Designing a minibinder against aminodeoxychorismate lyase

An arginine stands on a helix at one edge of this site on aminodeoxychorismate lyase, an enzyme from Gammaproteobacteria. Beside it, helices and a proline-containing loop form the surface that faced a 67-residue minibinder. All structures and outcomes here came from a prediction model, and none from a binding experiment.

Target sequence: MDNIVFLNGKFIDKSEASISIMDRGFLFGDGVYELIPVYKSRIFLLDKHLARLKSSLNHINIDSESVDINNLGEVINGIIEKNKILDSFIYVHITRGPQSPRNHVYQTNLKPTILVMGENYNIFSKDQIMRGFQATVQTDFRWTKSHIKSISLLGNVLLKNHANDNNFYETLLIRDDLLTEGAASNVFIVEGGNVITPKLSENLLPGVTRDLIINLARQSDKQVFEEDISSDRLISADEIWCSSSTNYVVPITKVDDVIIQNGKVGDTTKEFYNLVTKFIQEL

Starting binder: MDFTRMDLDELERALDDIEREYPGALEDRTVKSYVEMARKALRAGNEADAALYLVFLLDAAQNEAAR

Backbone model:
């Protein structure tokens, strides 16, 4: 268990960490986050994660200078060192900070709250992956600015818990008859030997793991196509998988009552799982 | 090169430089998509988004060119 966190300029015991009840993150979900993998005590893809964090801060009008974002890599290395982290994840959480009285209209020049801490997540074994998982489809009722990695995640919480309560791994989201993403992942399909993922748009989070998979495919003379995926196209796919920073390739072999192809993990999914797993092992 | 520290003029020049350095990579749909998103951000005056897509673009363009 990681016991040292960084909170507002100080490395302290997690048990001693607290925030003001007037913090706008607590009161309104007024903040952004990142989850950054660590392998062999090294931060994985820090530059992409920091660029996305700056984009998220900009979209909610928090000045990146007020959070000293250019020093965040040093802070994360401090967390890794003080907790002796080898392989894990770093959670970065930034709110607009405390304000009194409680008011939807935020004041300018508030002092942001900055939290950086290690988090451990369960990684599926190869045997679990090769058995395949089930998903359900729901309307994407989240706000239309899902490209912001906001801490306002109640919609995602509801969608993910609905899946969990019904023994689904994930909820696949449809808006205007088009697949957007999973509640906590990006989605890929295989159609006639082609790997396809939804296009980036102002409604789809630019996934760091999604991009990694696309680049690894390219390096192996495989291609991922970025196209709109209708609900009919999704359930007619030969293979489906979900990707997240915690589990890179999670096969979906059944969606609601529809068995995907033959109900078994497909060959293309296995190839991508092995491709990503080998890449991570060789870091 | 840290795109996140550049202003709009520097970001636009960086995009032009990437397109010039990796002209064959522009045939790739993913690379094209990142160029489009970066150009959209630049037109909107959004330095942070432009920088974000340039980070993704440079990596994709270098990866495609190494193929």
């Amino acid at each position: 268990m990681d016991n040292i966190v960084f909170l507002n300029g100080k490395f302290i015991d997690k048990s001693e960490a607290s925030i003001s009840i007037m913090d706008r993150g607590f009161l309104f979900g007024d903040g952004v986050y990142e989850l950054i993998p660590v392998y062999k005590s090294r931060i994985f893809l820090l530059d992409k994660h920091l660029a996305r964090l700056k984009s998220s801060l900009n979209h909610i009008n928090i000045d990146s200078e007020s959070v000293d974002i250019n020093n965040l890599g040093e802070v994360i290395n401090g967390i890794i060192e003080k907790n002796k982290i080898l392989d894990s994840f770093i959670y970065v959480h930034i709110t607009r900070g405390p304000q009194s009285p409680r008011n939807h209209v935020y004041q300018t020049n508030l002092k942001p709250t900055i939290l950086v801490m290690g988090e451990n997540y369960n990684i599926f074994s190869k045997d679990q992956i090769m058995r395949g998982f089930q998903a359900t489809v729901q309307t994407d009722f989240r706000w239309t600015k899902s490209h912001i990695k906001s801490i306002s995640l109640l919609g995602n919480v509801l969608l993910k818990n609905h899946a969990n309560d019904n023994n689904f791994y994930e909820t696949l989201l449809i808006r205007d008859d088009l697949l957007t993403e999973g509640a906590a992942s990006n989605v890929f399909i295989v159609e006639g030997g082609n790997v396809i993922t939804p296009k980036l748009s102002e409604n789809l989070l630019p996934g760091v793991t999604r991009d990694l998979i696309i680049n690894l495919a390219r390096q192996s003379d495989k291609q991922v196509f970025e196209e709109d995926i209708s609900s009919d196209r999704l359930i007619s796919a030969d293979e489906i998988w979900c990707s997240s920073s915690t589990n890179y390739v999670v096969p979906i072999t059944k969606v609601d009552d529809v068995i995907i192809q033959n109900g078994k993990v497909g060959d293309t999914t296995k190839e991508f799982y092995n491709l990503v797993t080998k890449f991570i092992q060789e870091l | 090169m840290d795109f996140t520290r550049m202003d709009l003029d520097e970001l636009e020049r960086a995009l032009d430089d990437i397109e010039r350095e990796y002209p064959g990579a522009l045939e790739d749909r993913t690379v094209k998509s990142y160029v489009e998103m970066a150009r959209k951000a630049l037109r909107a005056g959004n330095e942070a988004d432009a920088a974000l897509y340039l980070v993704f673009l440079l990596d994709a363009a270098q990866n495609e060119a190494a193929r």

That arginine was the target's R218, and the binder's fourth helix supplied most of the starting contacts. Each variant was made from the best design so far, called the current lead, and compared with it. Mutations always refer to the binder.

V55L enlarged a fourth-helix valine that rested against the target's K48. The variant scored about level with the current lead and was not kept. Leucine also reached the target's D47, but the extra contact brought no clear benefit.

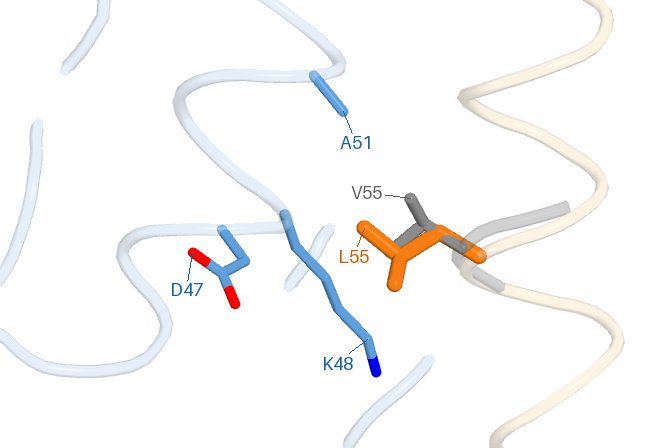
V55L near target D47, K48 and A51, with the old side chain gray, the new one orange and target residues blue, as in all close-ups. Throughout, dashed lines are the polar contacts of just the one model drawn; the text follows the consensus of the predictions, so the two can differ.

Y53K replaced a fourth-helix tyrosine that only grazed the target's L200 and P206. It was predicted to be very harmful. The model could no longer place the binder reliably, suggesting that the ring mattered more than its light contacts implied.

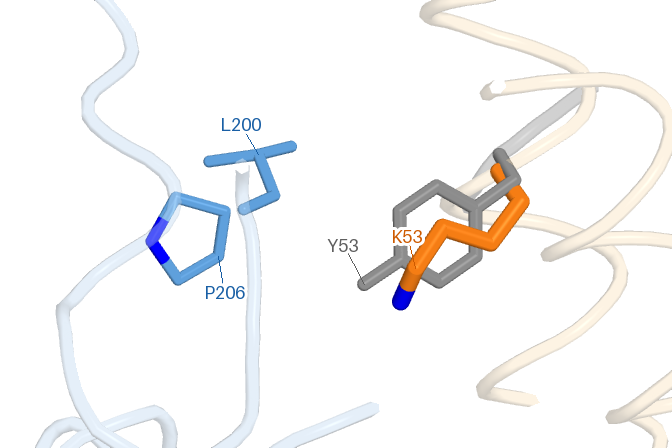
Y53K with target L200 and P206.

R5V/A48E changed a loop arginine lying against the target's N70 and a fourth-helix alanine touching the target's N58. The pair scored below the current lead. Glutamate still met N58, but valine found no lasting contact, and the binder's T4 lost some of its hold on the target's A51 and K54. Either mutation could have been responsible.

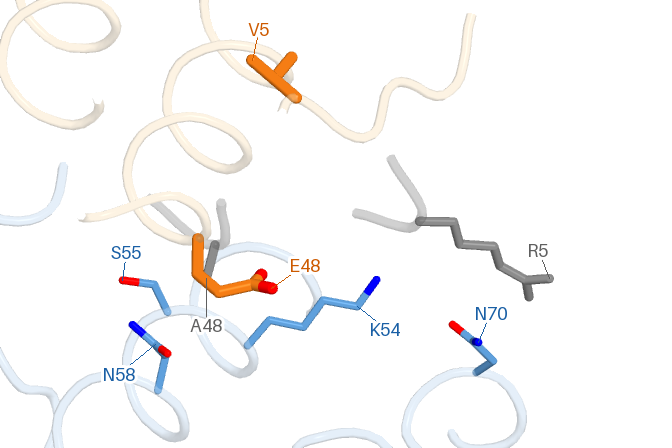
R5V/A48E with target K54, S55, N58 and N70.

F56G removed a fourth-helix phenylalanine nestled against the target's K48, V208 and D211. This variant scored far below the current lead. Glycine made no stable contact, so it probably left a hollow in the interface, and its flexibility may also have weakened the helix.

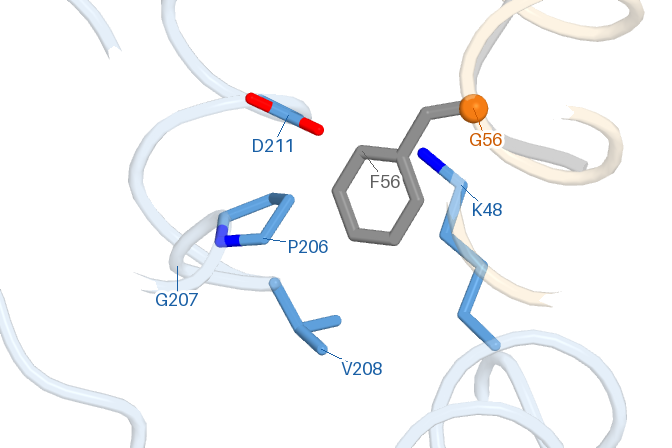
F56G with target K48, P206, G207, V208 and D211.

R5H/E64Q altered the arginine beside the target's N70 and a fourth-helix glutamate that formed a salt bridge with the target's R218. The combination was predicted to be harmful. Histidine lost N70, while neutral glutamine only brushed R218. Losing the charge pair was a plausible cost, though it could not be separated from the loop mutation.

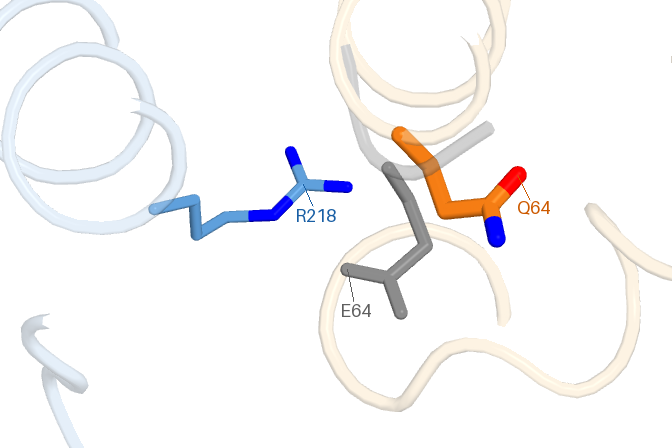
E64Q with target R218.

F56Y added a hydroxyl to the ring seated against the target's K48, V208 and D211. It scored below the current lead. Tyrosine hydrogen-bonded to the backbone of the target's P206 but lost V208. The new bond apparently did not repay the lost nonpolar packing.

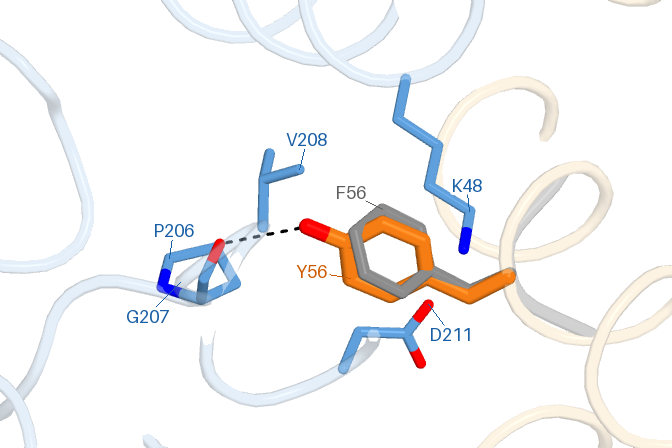
F56Y with target K48, P206, G207, V208 and D211.

R5Q/V55A shortened the side chains touching the target's N70 and K48, respectively. Together they were predicted to be very harmful. Both replacements barely reached those partners, so thinner packing at either position, or both, may explain the drop.

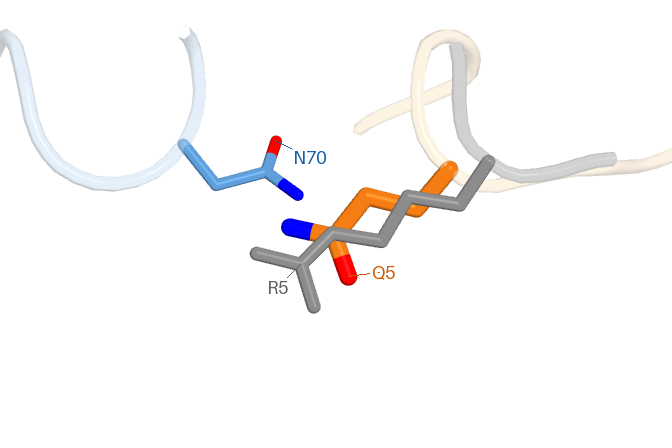
R5Q with target N70.

L52I swapped a fourth-helix leucine, tucked against the target's A51, R52 and S55, for its isomer. The variant fell far below the current lead. No dependable binding arrangement emerged. Isoleucine is similarly hydrophobic but branches nearer the backbone, so shape was the likely problem.

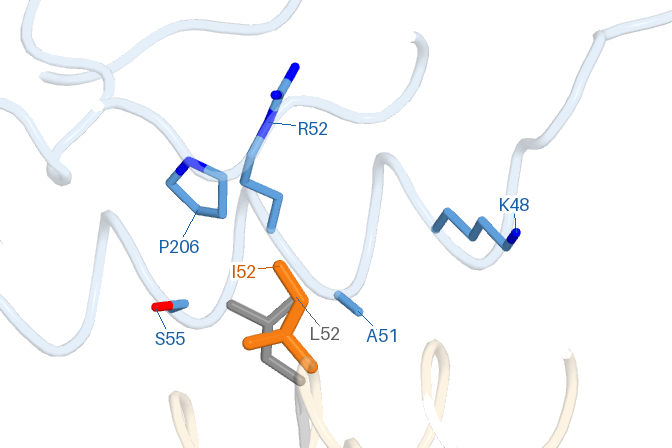
L52I with target K48, A51, R52, S55 and P206.

L52M/F56Q changed that same leucine along with the phenylalanine lying on the target's K48, V208 and D211. This was predicted to be very harmful, and the binder's placement again became uncertain. A flexible methionine and a polar glutamine may have failed to reproduce the original fit, although their separate effects were unknown.

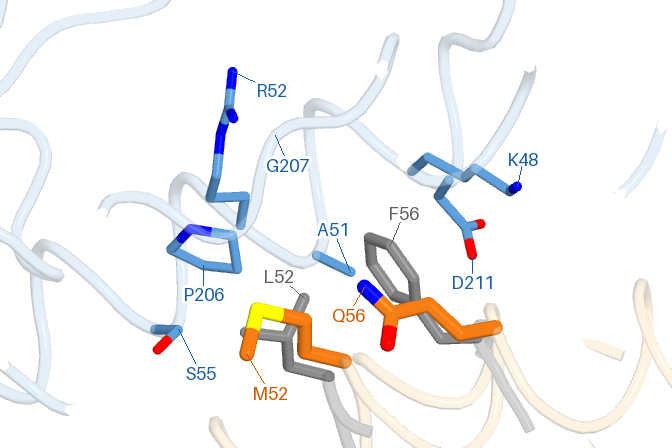
L52M/F56Q with target K48, A51, R52, S55, P206, G207 and D211.

A25V enlarged a second-helix alanine that had no regular contact with the target. It scored far below the current lead. Valine made none either, while contacts shifted around the binder's N-terminal loop. These shifts did not clearly explain so large a drop, and crowding within the binder was one possibility.

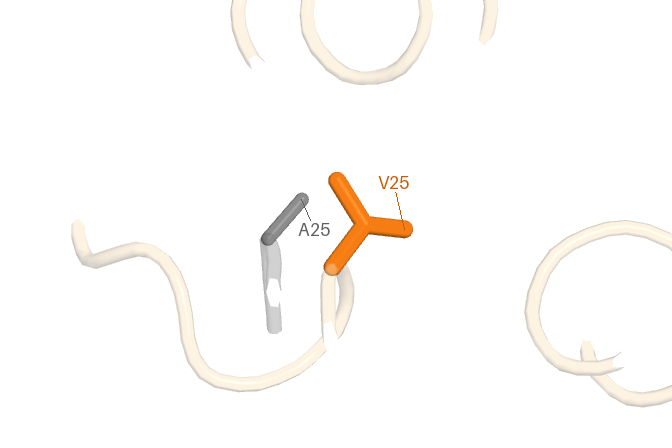
A25V, with no target residue close enough to draw.

R67K changed the C-terminal arginine, which leaned on the target's R218 and formed a salt bridge with its D221. The mutation was predicted to be harmless but no improvement, so the starting design remained the current lead. Lysine lost the bridge and scarcely touched R218, suggesting that these terminal contacts contributed little.

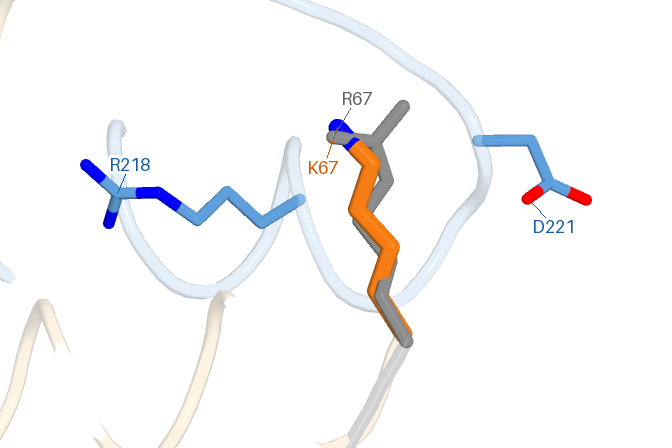
R67K with target R218 and D221.

E19I/A60S replaced a first-helix glutamate with no consistent target contact and a fourth-helix alanine that skimmed the target's N215 and R218. The pair was predicted to be helpful and became the current lead. Isoleucine stayed clear of the target, while serine hydrogen-bonded to R218, and the binder's N63 gained a backbone hydrogen bond with the target's Q219. A small hydroxyl suits an arginine neighbor, but E19I might also have helped through the binder's fold.

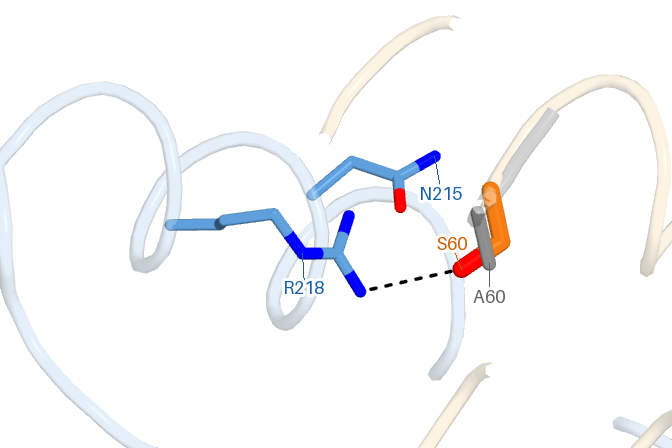
A60S with target N215 and R218.

R5E/D28E reversed the charge beside the target's N70 and lengthened a loop aspartate that formed a salt bridge with the target's R218. It scored far below the new current lead. The binder's E5 hydrogen-bonded to N70, but its E28 touched R218 without the bridge, and its T4 lost a backbone hydrogen bond to the target's K54. Disturbed geometry in either loop could have been the cause.

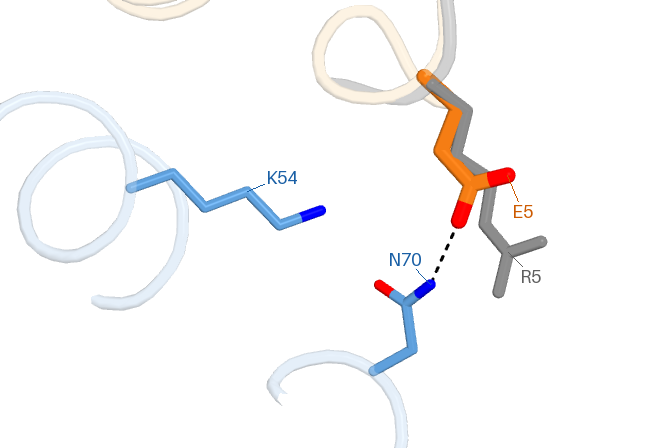
R5E with target K54 and N70.

Y53R replaced the tyrosine that now rested on the target's P206. The change was predicted to be harmful. Arginine gave up that contact and hydrogen-bonded to the backbone of the target's E202 and L204. Taken with Y53K, this suggested that a flexible, positive side chain was a poor substitute for a ring against proline.

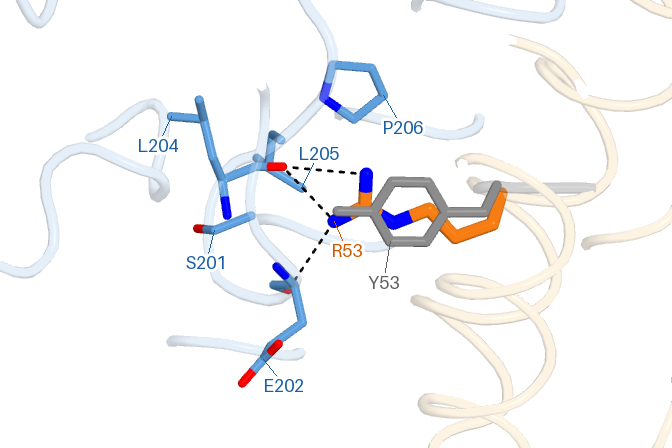
Y53R with target S201, E202, L204, L205 and P206.

R29Y changed a third-helix arginine lying against the target's F225. It scored about the same as the current lead and was set aside. Tyrosine kept F225 and also reached the target's Q223, so this peripheral position seemed to accept either side chain.

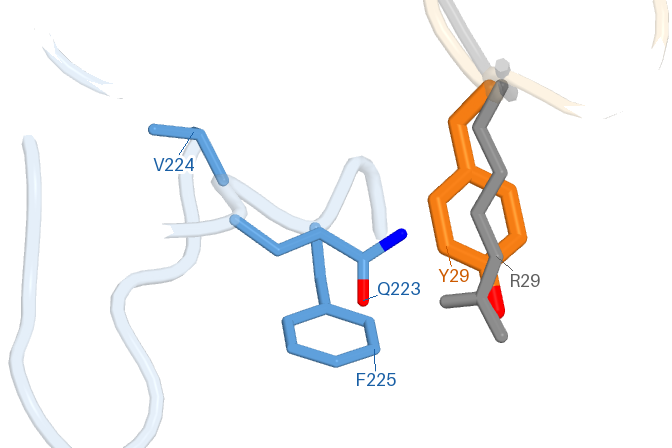
R29Y with target Q223, V224 and F225.

T4I replaced a loop threonine that touched the target's A51 and K54 and made a backbone hydrogen bond with K54. The variant scored above the current lead and took its place. Isoleucine preserved those contacts and extended to the target's L50, while the binder's K40 gained a salt bridge with the target's E202. Exchanging a hydroxyl for more hydrocarbon probably suited the patch formed by leucine, alanine and the stem of lysine.

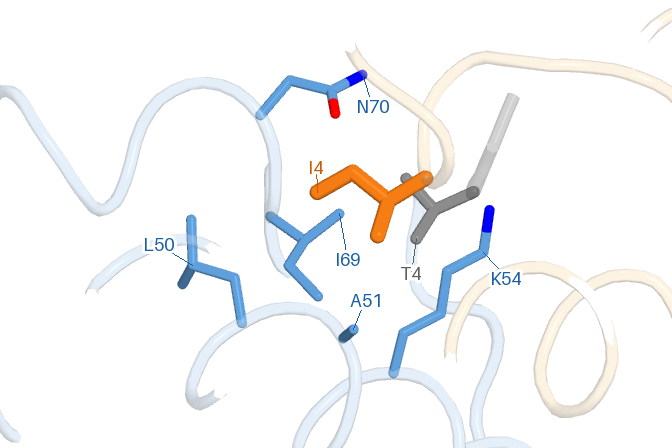
T4I with target L50, A51, K54, I69 and N70.

Y53L/F56S replaced the tyrosine on the target's P206 and the phenylalanine that now spanned its K48, P206, G207, V208 and D211. The pair was predicted to be very harmful. Leucine touched the target's L205 and P206, while serine kept P206 and hydrogen-bonded to D211 but lost the rest. That echoed F56G, although Y53L may have shared the blame.

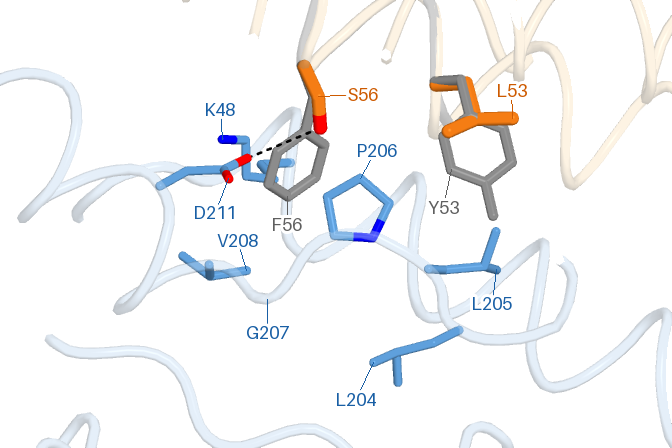
Y53L/F56S with target K48, L204, L205, P206, G207, V208 and D211.

The best design was therefore T4I/E19I/A60S. It scored far above the starting binder, and its interface was modelled with confidence.

Final binder: MDFIRMDLDELERALDDIIREYPGALEDRTVKSYVEMARKALRAGNEADAALYLVFLLDSAQNEAAR

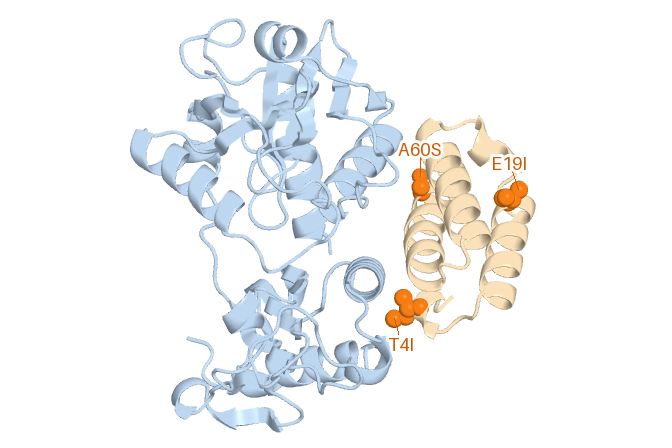
The final complex, with the target pale blue, the binder pale orange and side chains that differ from the start shown as orange spheres.

The predictions favored a closely fitted hydrophobic center on the binder's fourth helix: leucine at 52 against the target's A51, R52 and S55, tyrosine at 53 on its P206, and phenylalanine at 56 between its K48 and V208. Valine or leucine served at 55, and isoleucine at 4 suited the patch around the target's L50.

Around that center, the favored design offered the target's R218 acidic side chains at 28 and 64 and a serine at 60, and it kept arginine at 5, though these choices were tested only in pairs. The binder's D49 and D59 supplied further polar contacts but were never varied, while positions 29 and 67 tolerated the replacements tried. The predictions argued against isoleucine at 52, lysine or arginine at 53, valine at 25, and a smaller or more polar residue at 56, even one that gains a hydrogen bond.